# Designing a minibinder against a bacterial thioesterase superfamily protein

The target is a bacterial protein of the thioesterase superfamily.

Target sequence: MSAIKDFINEHDRFARMSGIELVEVNQGSALARMTIQEMHLNGLDMVHGGALFTLADLAFAAASNSRGQAAVGINASISYIRPAKAGTVLSAQASEIFSHRTLSGYSVEVKNDQDKLVATFQGTAFKKDFPLVPGA

The 76-residue starting minibinder: SLRLDEEQFSDKAIKFLIKKGFSEDQAILIVANFLMQYGGSPDADDFSQYLMDNLGFGAEVFDEVYAFFLDPKYDQ

A model of the two together, with the target as the first chain:
């Protein structure tokens, strides 16, 4: 899946600006990573819930597009489980729950570098009638 | 219970809800939420039960969904 990973890493400006990158994209799954920096902190010096959402959302987007057909998120929810501080490396692993002709669904687990759960995310995507990568 | 190819199930479920008066956007979101709950392998009875439990449909919905899912007019 390097073409899909590279395309999303290059073209998702918000994820790139947020310091998030895809590490791996496979059929129906994806792994994204973010090291918590000052820009990610809330007023309690812990990782902002919006940064956690953006990280999980990138993994979700990659997994939902991982089969090549373009797909857009239509529903998402997140639960915040454990705080994390600057310097922590967070990993978001997306896994496919279902994939139908028009709809697909994914779960994402966000874990810290001690393999402890920081957030859980669930999202659904609507499949478009064109490929993610033009000419593919 | 009636089982369809997984690829066709969501399409027919969406069409059923549109015929019952939901907008396309509403129908898509309802079916997406249903599928997340059932892990992607539900049947027509699961969908009918979900509609009863979450959207106020009466028990007659079981026969209506079953008839709709069997009707080749709504195949893609």

The site spans neighboring target strands, including I74, N75, I97–S99, L103, G105, Y106, Q122–T124 and F126, and the H100–T102 loop. All structures and outcomes here come from computation, and none is a laboratory measurement.

Each round makes substitutions in the current lead, the best binder so far. The first lead is the starting design, which cannot be placed reliably on the target.

## Round 1: V31F/N33H

Both substitutions put rings on binder helix 2, where neither original residue has an established contact. The variant is predicted to bind more weakly and is dropped. It too lacks a reliable placement, so contacts offer no explanation.

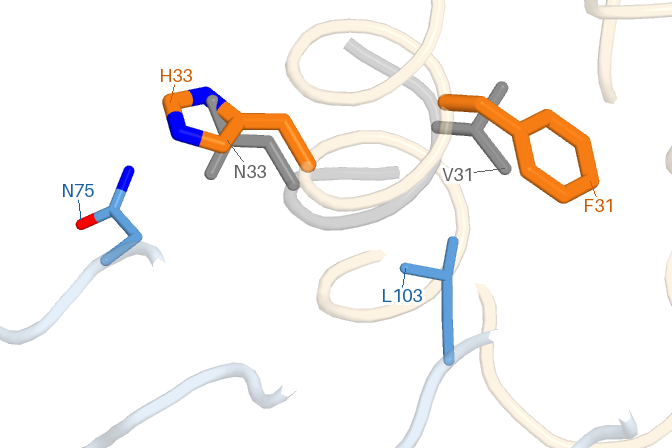
N33H and V31F beside target N75 and L103, with old side chains gray, new ones orange and target residues blue. Throughout, dashed lines are the polar contacts of just the one model drawn; the text follows the consensus of the predictions, so the two can differ.

## Round 2: Q8W/L29E

Helix 1 gains a tryptophan and helix 2 an acid, at positions without known partners. Predicted affinity is essentially unchanged, and the starting design stays. W8 rests against target R101, while E29 finds no consistent partner.

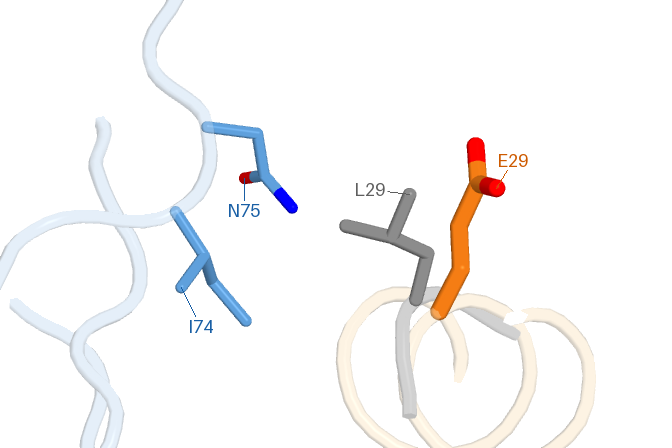
L29E with target I74 and N75.

## Round 3: E6D/L35D

A loop acid is shortened and a helix 2 leucine becomes charged, neither having defined contacts. The calculation disfavors the pair, which is set aside. The binding mode remains unresolved, leaving the cause unknown.

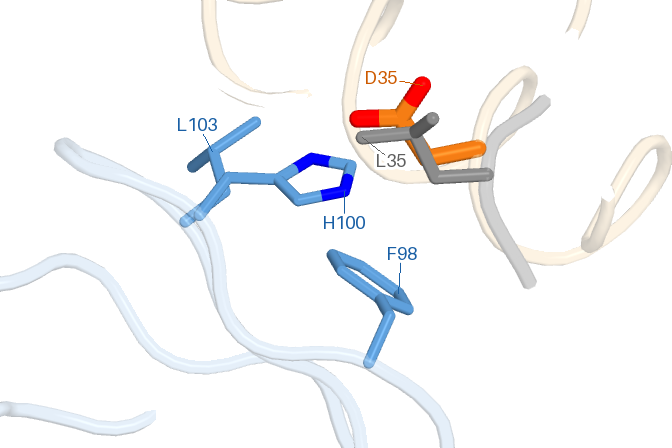
L35D with target F98, H100 and L103.

## Round 4: E6V/S10D

An acid leaves the binder's N-terminal loop and another enters helix 1, again at positions without established contacts. Predicted affinity is higher, and this variant becomes the current lead.

A defined interface now appears. V6 lies against target H100 and hydrogen-bonds to it through its own backbone. D10 contacts target H100 and T102 and hydrogen-bonds to the backbone of T102 and L103. A carboxylate suits exposed backbone NH groups and may anchor the binder, though either substitution could contribute.

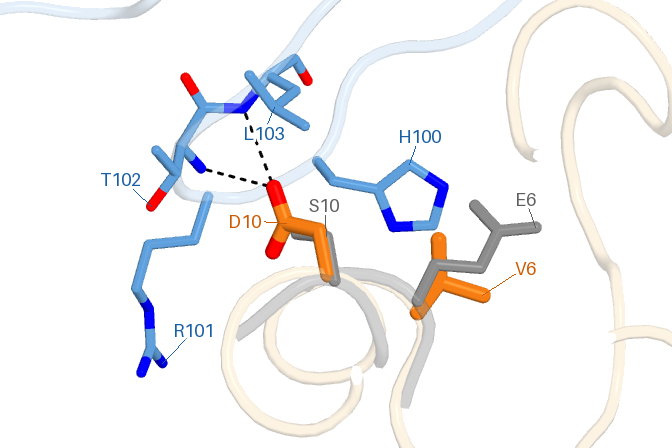
S10D and E6V with target H100, R101, T102 and L103.

## Round 5: F9K/M36F

F9, in helix 1, grazes target H100. M36, in helix 2, lies across target I97, F98, G105 and Q122–T124. The variant is predicted to bind much more weakly and is discarded. Its placement becomes uncertain. A rigid ring may fit poorly where flexible methionine settles, or lysine may disturb helix 1.

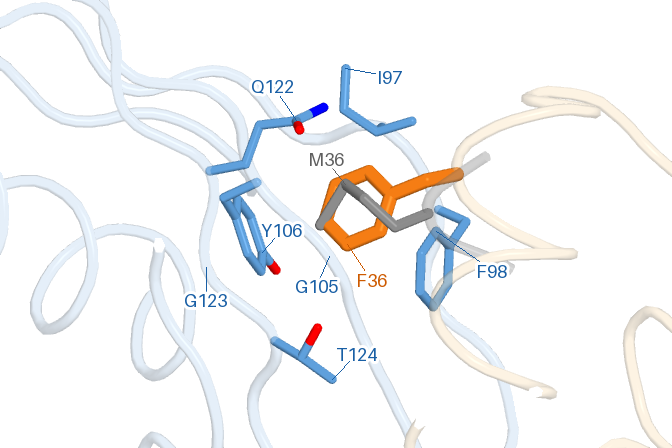
M36F with target I97, F98, G105, Y106 and Q122–T124.

## Round 6: L29Q/M36E

Two helix 2 residues turn polar: L29, which contacts target I74, and M36, which covers the strands around target G105. Predicted affinity falls sharply, so the lead stands. No dependable pose remains, plausibly because nonpolar packing is lost and burying glutamate is costly.

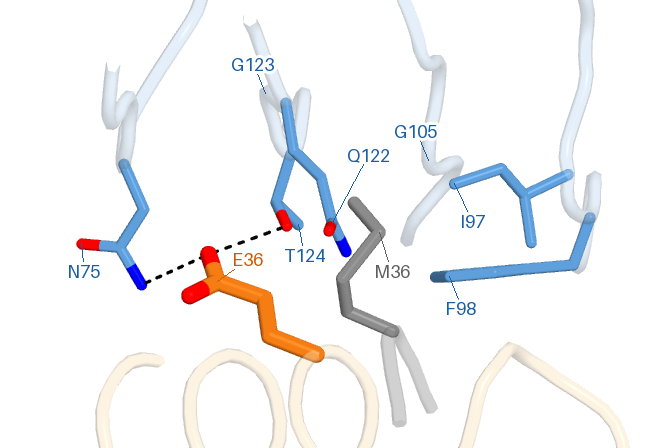
M36E with target N75, I97, F98, G105 and Q122–T124.

## Round 7: I14S/Q76V

I14, in helix 1, only brushes target L103, and the terminal Q76 has no consistent partner. The calculation strongly disfavors the variant, and it is dropped. Such sparse contacts do not explain why the pose dissolves, but I14 may support the binder's own fold.

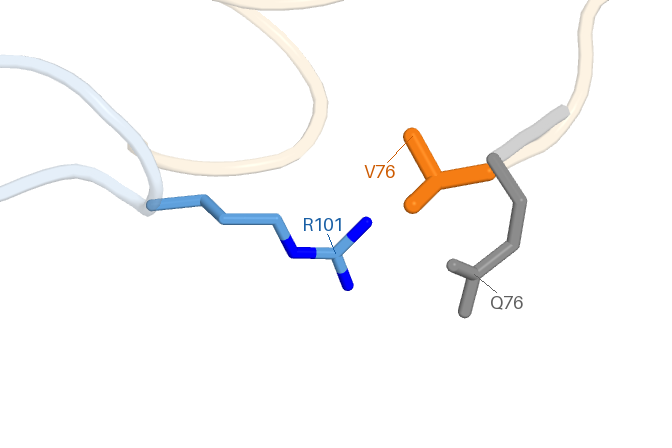
Q76V, overlaid on the earlier design's pose, with target R101.

## Round 8: E7D/L35D

Loop residue E7 forms a backbone-to-backbone hydrogen bond with target R101, and L35 contacts target F98, H100 and L103. Predicted affinity stays about level, and the lead is retained.

D7 still bonds to the R101 backbone, while D35 keeps only F98. Binder D10 loses target T102, but D10 and G40 gain hydrogen bonds to target H100, and A32 reaches target L103. These gains may offset the losses.

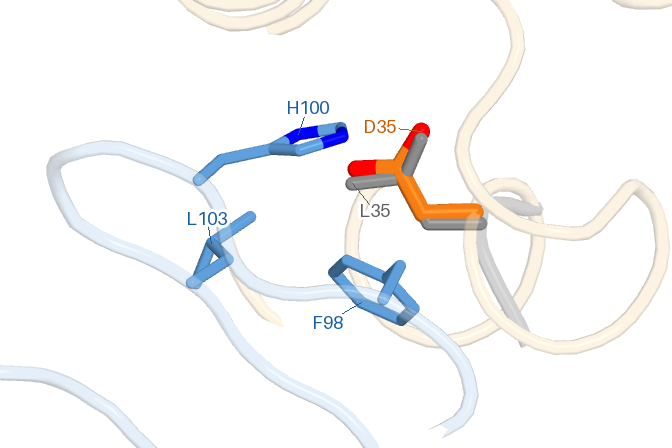
L35D with target F98, H100 and L103.

## Round 9: D10I/L35M

D10 bonds to the target backbone at T102 and L103, while L35 lies against target F98, H100 and L103. Predicted binding is far weaker, and the pair is rejected. The pose is lost. Since position 35 has just tolerated aspartate, suspicion falls on isoleucine, whose side chain cannot accept hydrogen bonds.

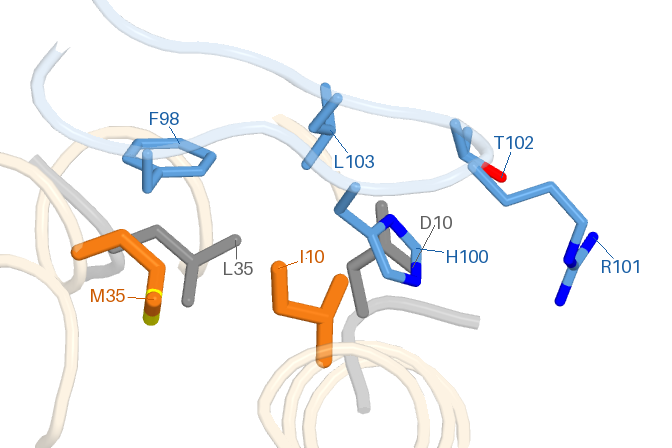
D10I and L35M with target F98 and H100–L103.

## Round 10: E7Q/D11Y

E7 pairs with the backbone of target R101. D11, in helix 1, forms a salt bridge with R101 and a hydrogen bond with target T102. The variant is predicted to bind more tightly and takes over as the current lead.

Q7 only skims R101, while Y11 rests against it. Binder D10 gains a bond to the R101 backbone and I14 meets target T102, although L35 leaves target L103. Aromatic packing on arginine and less negative charge around D10 may outweigh the lost salt bridge.

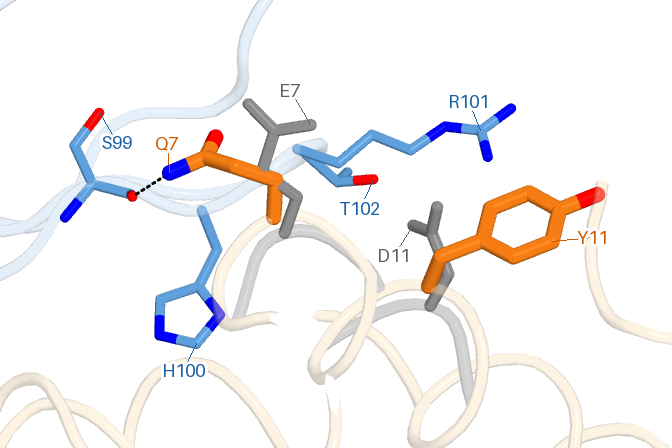
D11Y and E7Q with target S99, H100, R101 and T102.

## Round 11: G40H/Q76D

Loop residue G40 lightly touches target I97, F98 and H100, and Q76 now rests on target R101. Predicted affinity is lower, so neither substitution is kept.

Yet H40 gains a backbone hydrogen bond to H100, D76 forms a salt bridge with R101, and L35 regains target L103. The contacts do not explain the decline; the loop may need glycine's flexibility.

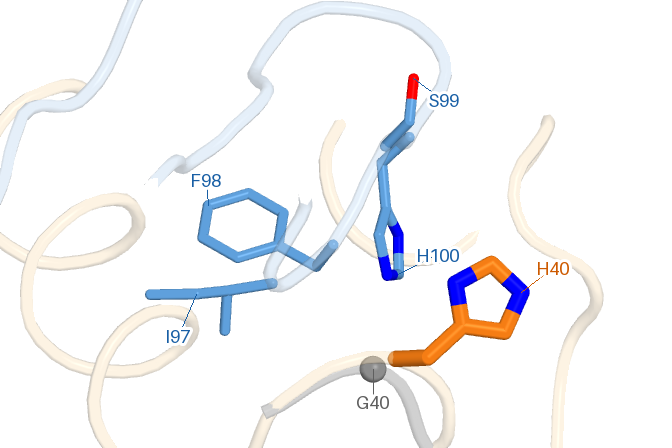
G40H with target I97, F98, S99 and H100.

## Round 12: D10N/Q76E

D10 bonds to the target backbone from R101 to L103, and Q76 contacts R101. The pair is heavily disfavored by the calculation and abandoned. No reliable pose survives. Asparagine nearly matches aspartate in shape, suggesting that charge matters at position 10, although Q76E may share responsibility.

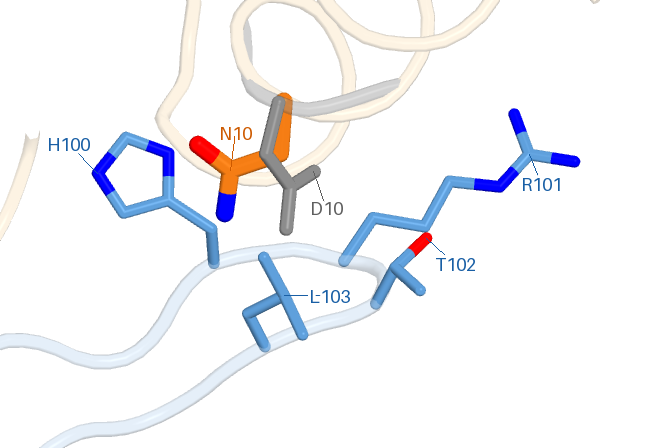
D10N, overlaid on the earlier design's pose, with target H100–L103.

## Round 13: Y11H/A32M

Y11 lies against target R101, and A32, in helix 2, against target T124. The variant is predicted to bind more weakly, leaving the lead in place.

H11 keeps the R101 contact, and binder D75 gains a backbone bond to that arginine. M32 extends to target I74 and N75, but L29 loses I74 and M36 loses target G105. The larger side chain may displace its neighbors.

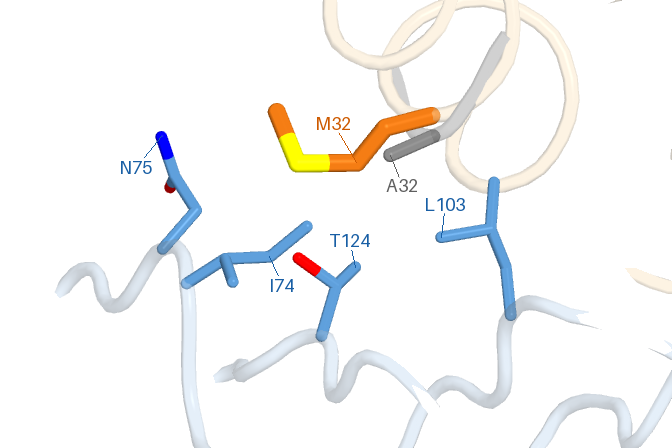
A32M with target I74, N75, L103 and T124.

## Round 14: D10Q/L35A

D10 holds the target's R101–L103 backbone, and L35 contacts target F98 and H100. Predicted affinity drops steeply, and the variant is dropped. Its pose is unresolved. Glutamine, longer and neutral, probably cannot reproduce aspartate's bonds, and alanine offers less packing surface.

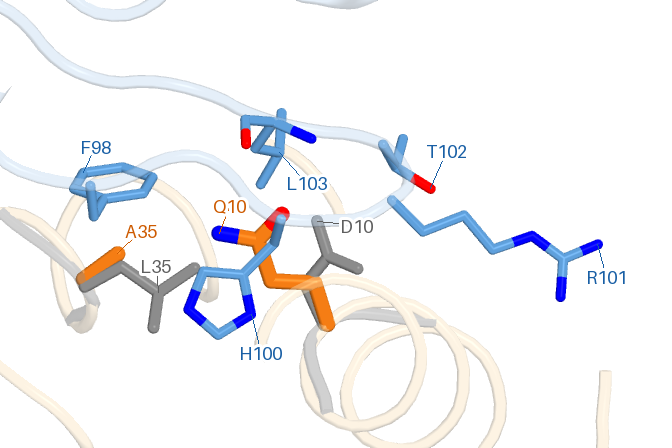
D10Q and L35A, overlaid on the earlier design's pose, with target F98 and H100–L103.

## Round 15: V6E/D10S

Both positions revert to their starting residues, replacing V6 against target H100 and D10 against the target loop backbone. Predicted binding is much weaker, so the lead holds. The defined interface disappears, suggesting that Q7 and Y11 cannot sustain it without the round 4 pair.

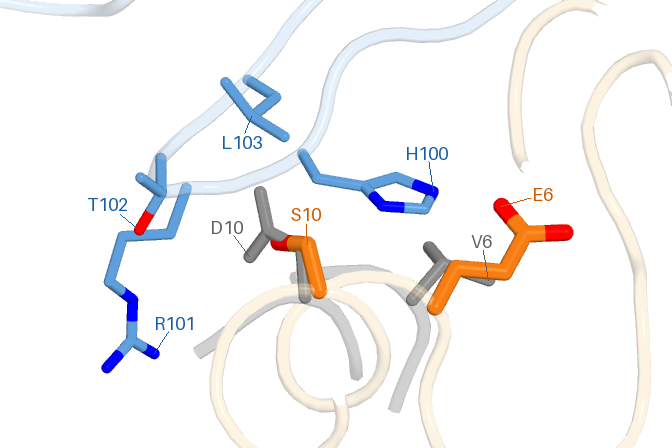
D10S and V6E with target H100–L103.

## Round 16: V6N/P42N

V6 contacts target H100, while P42, in a loop, has no steady partner. The calculation favors this variant, which becomes the current lead.

N6 keeps the H100 contact, hydrogen-bonds to the backbone of target S99, and pairs its own backbone with that of target R101. N42 merely brushes H100. Binder Q7 settles against R101, L35 regains target L103, and G40 bonds to H100 through its backbone. Asparagine's amide seems well matched to the exposed target backbone, though removing proline may also help.

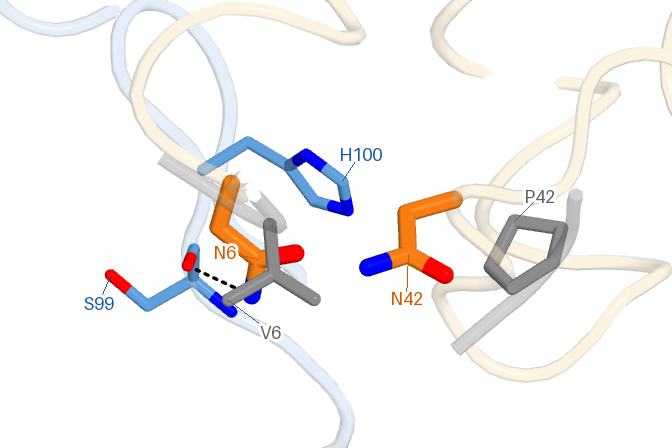
V6N and P42N with target S99 and H100.

## Round 17: I14T/G40Q

I14 contacts target T102, and the G40 backbone bonds to target H100. Predicted affinity is far lower, and the pair is not kept.

T14 has no steady contact, Q7 leaves target R101, and D10 trades packing on T102 for a hydrogen bond. Q40 bonds to the backbone of target I97, and N42 to H100. These new bonds apparently cannot compensate for lost packing or a less flexible loop.

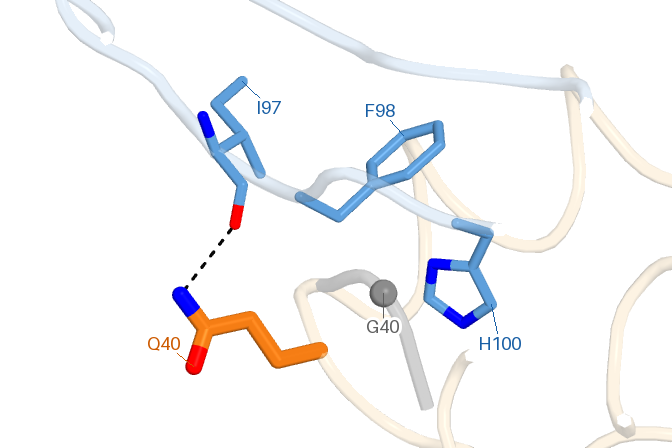
I14T and G40Q with target I97, F98 and H100.

## The final design

The round 16 variant is the best overall, carrying E6N/E7Q/S10D/D11Y/P42N relative to the start. It is predicted to bind far more tightly than the starting design, with a confidently modelled interface.

Final sequence: SLRLDNQQFDYKAIKFLIKKGFSEDQAILIVANFLMQYGGSNDADDFSQYLMDNLGFGAEVFDEVYAFFLDPKYDQ

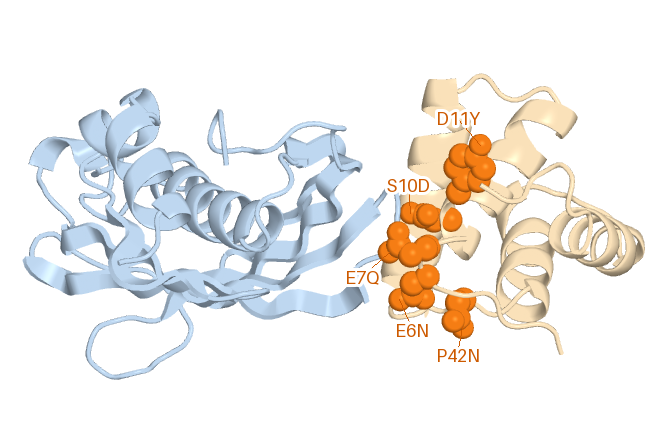
The final complex, with the target pale blue, the binder pale orange and side chains that differ from the start as orange spheres.

## What this target wants from a binder

The predictions favor polar recognition of the target's S99–L103 backbone. Aspartate at binder position 10 appears central: every variant that replaces it loses the pose, although each carries a second substitution. Asparagine at 6 adds backbone hydrogen bonds, while Q7 and an aromatic residue at 11 lie against target R101.

On the target strands, the predictions favor mostly nonpolar packing from binder helix 2. I28 meets F126, L29 meets I74, V31 and a small A32 meet L103, and flexible M36 covers I97, G105 and Q122–T124. Binder N33 adds a hydrogen bond to target N75. Binder L35 contacts target F98, H100 and L103 but appears more tolerant of change.

The paired substitutions argue against a ring or acid at binder position 36, bulk at 32, small polar residues at 14 and replacing glycine at 40. A salt bridge to target R101 is no guarantee of higher predicted affinity.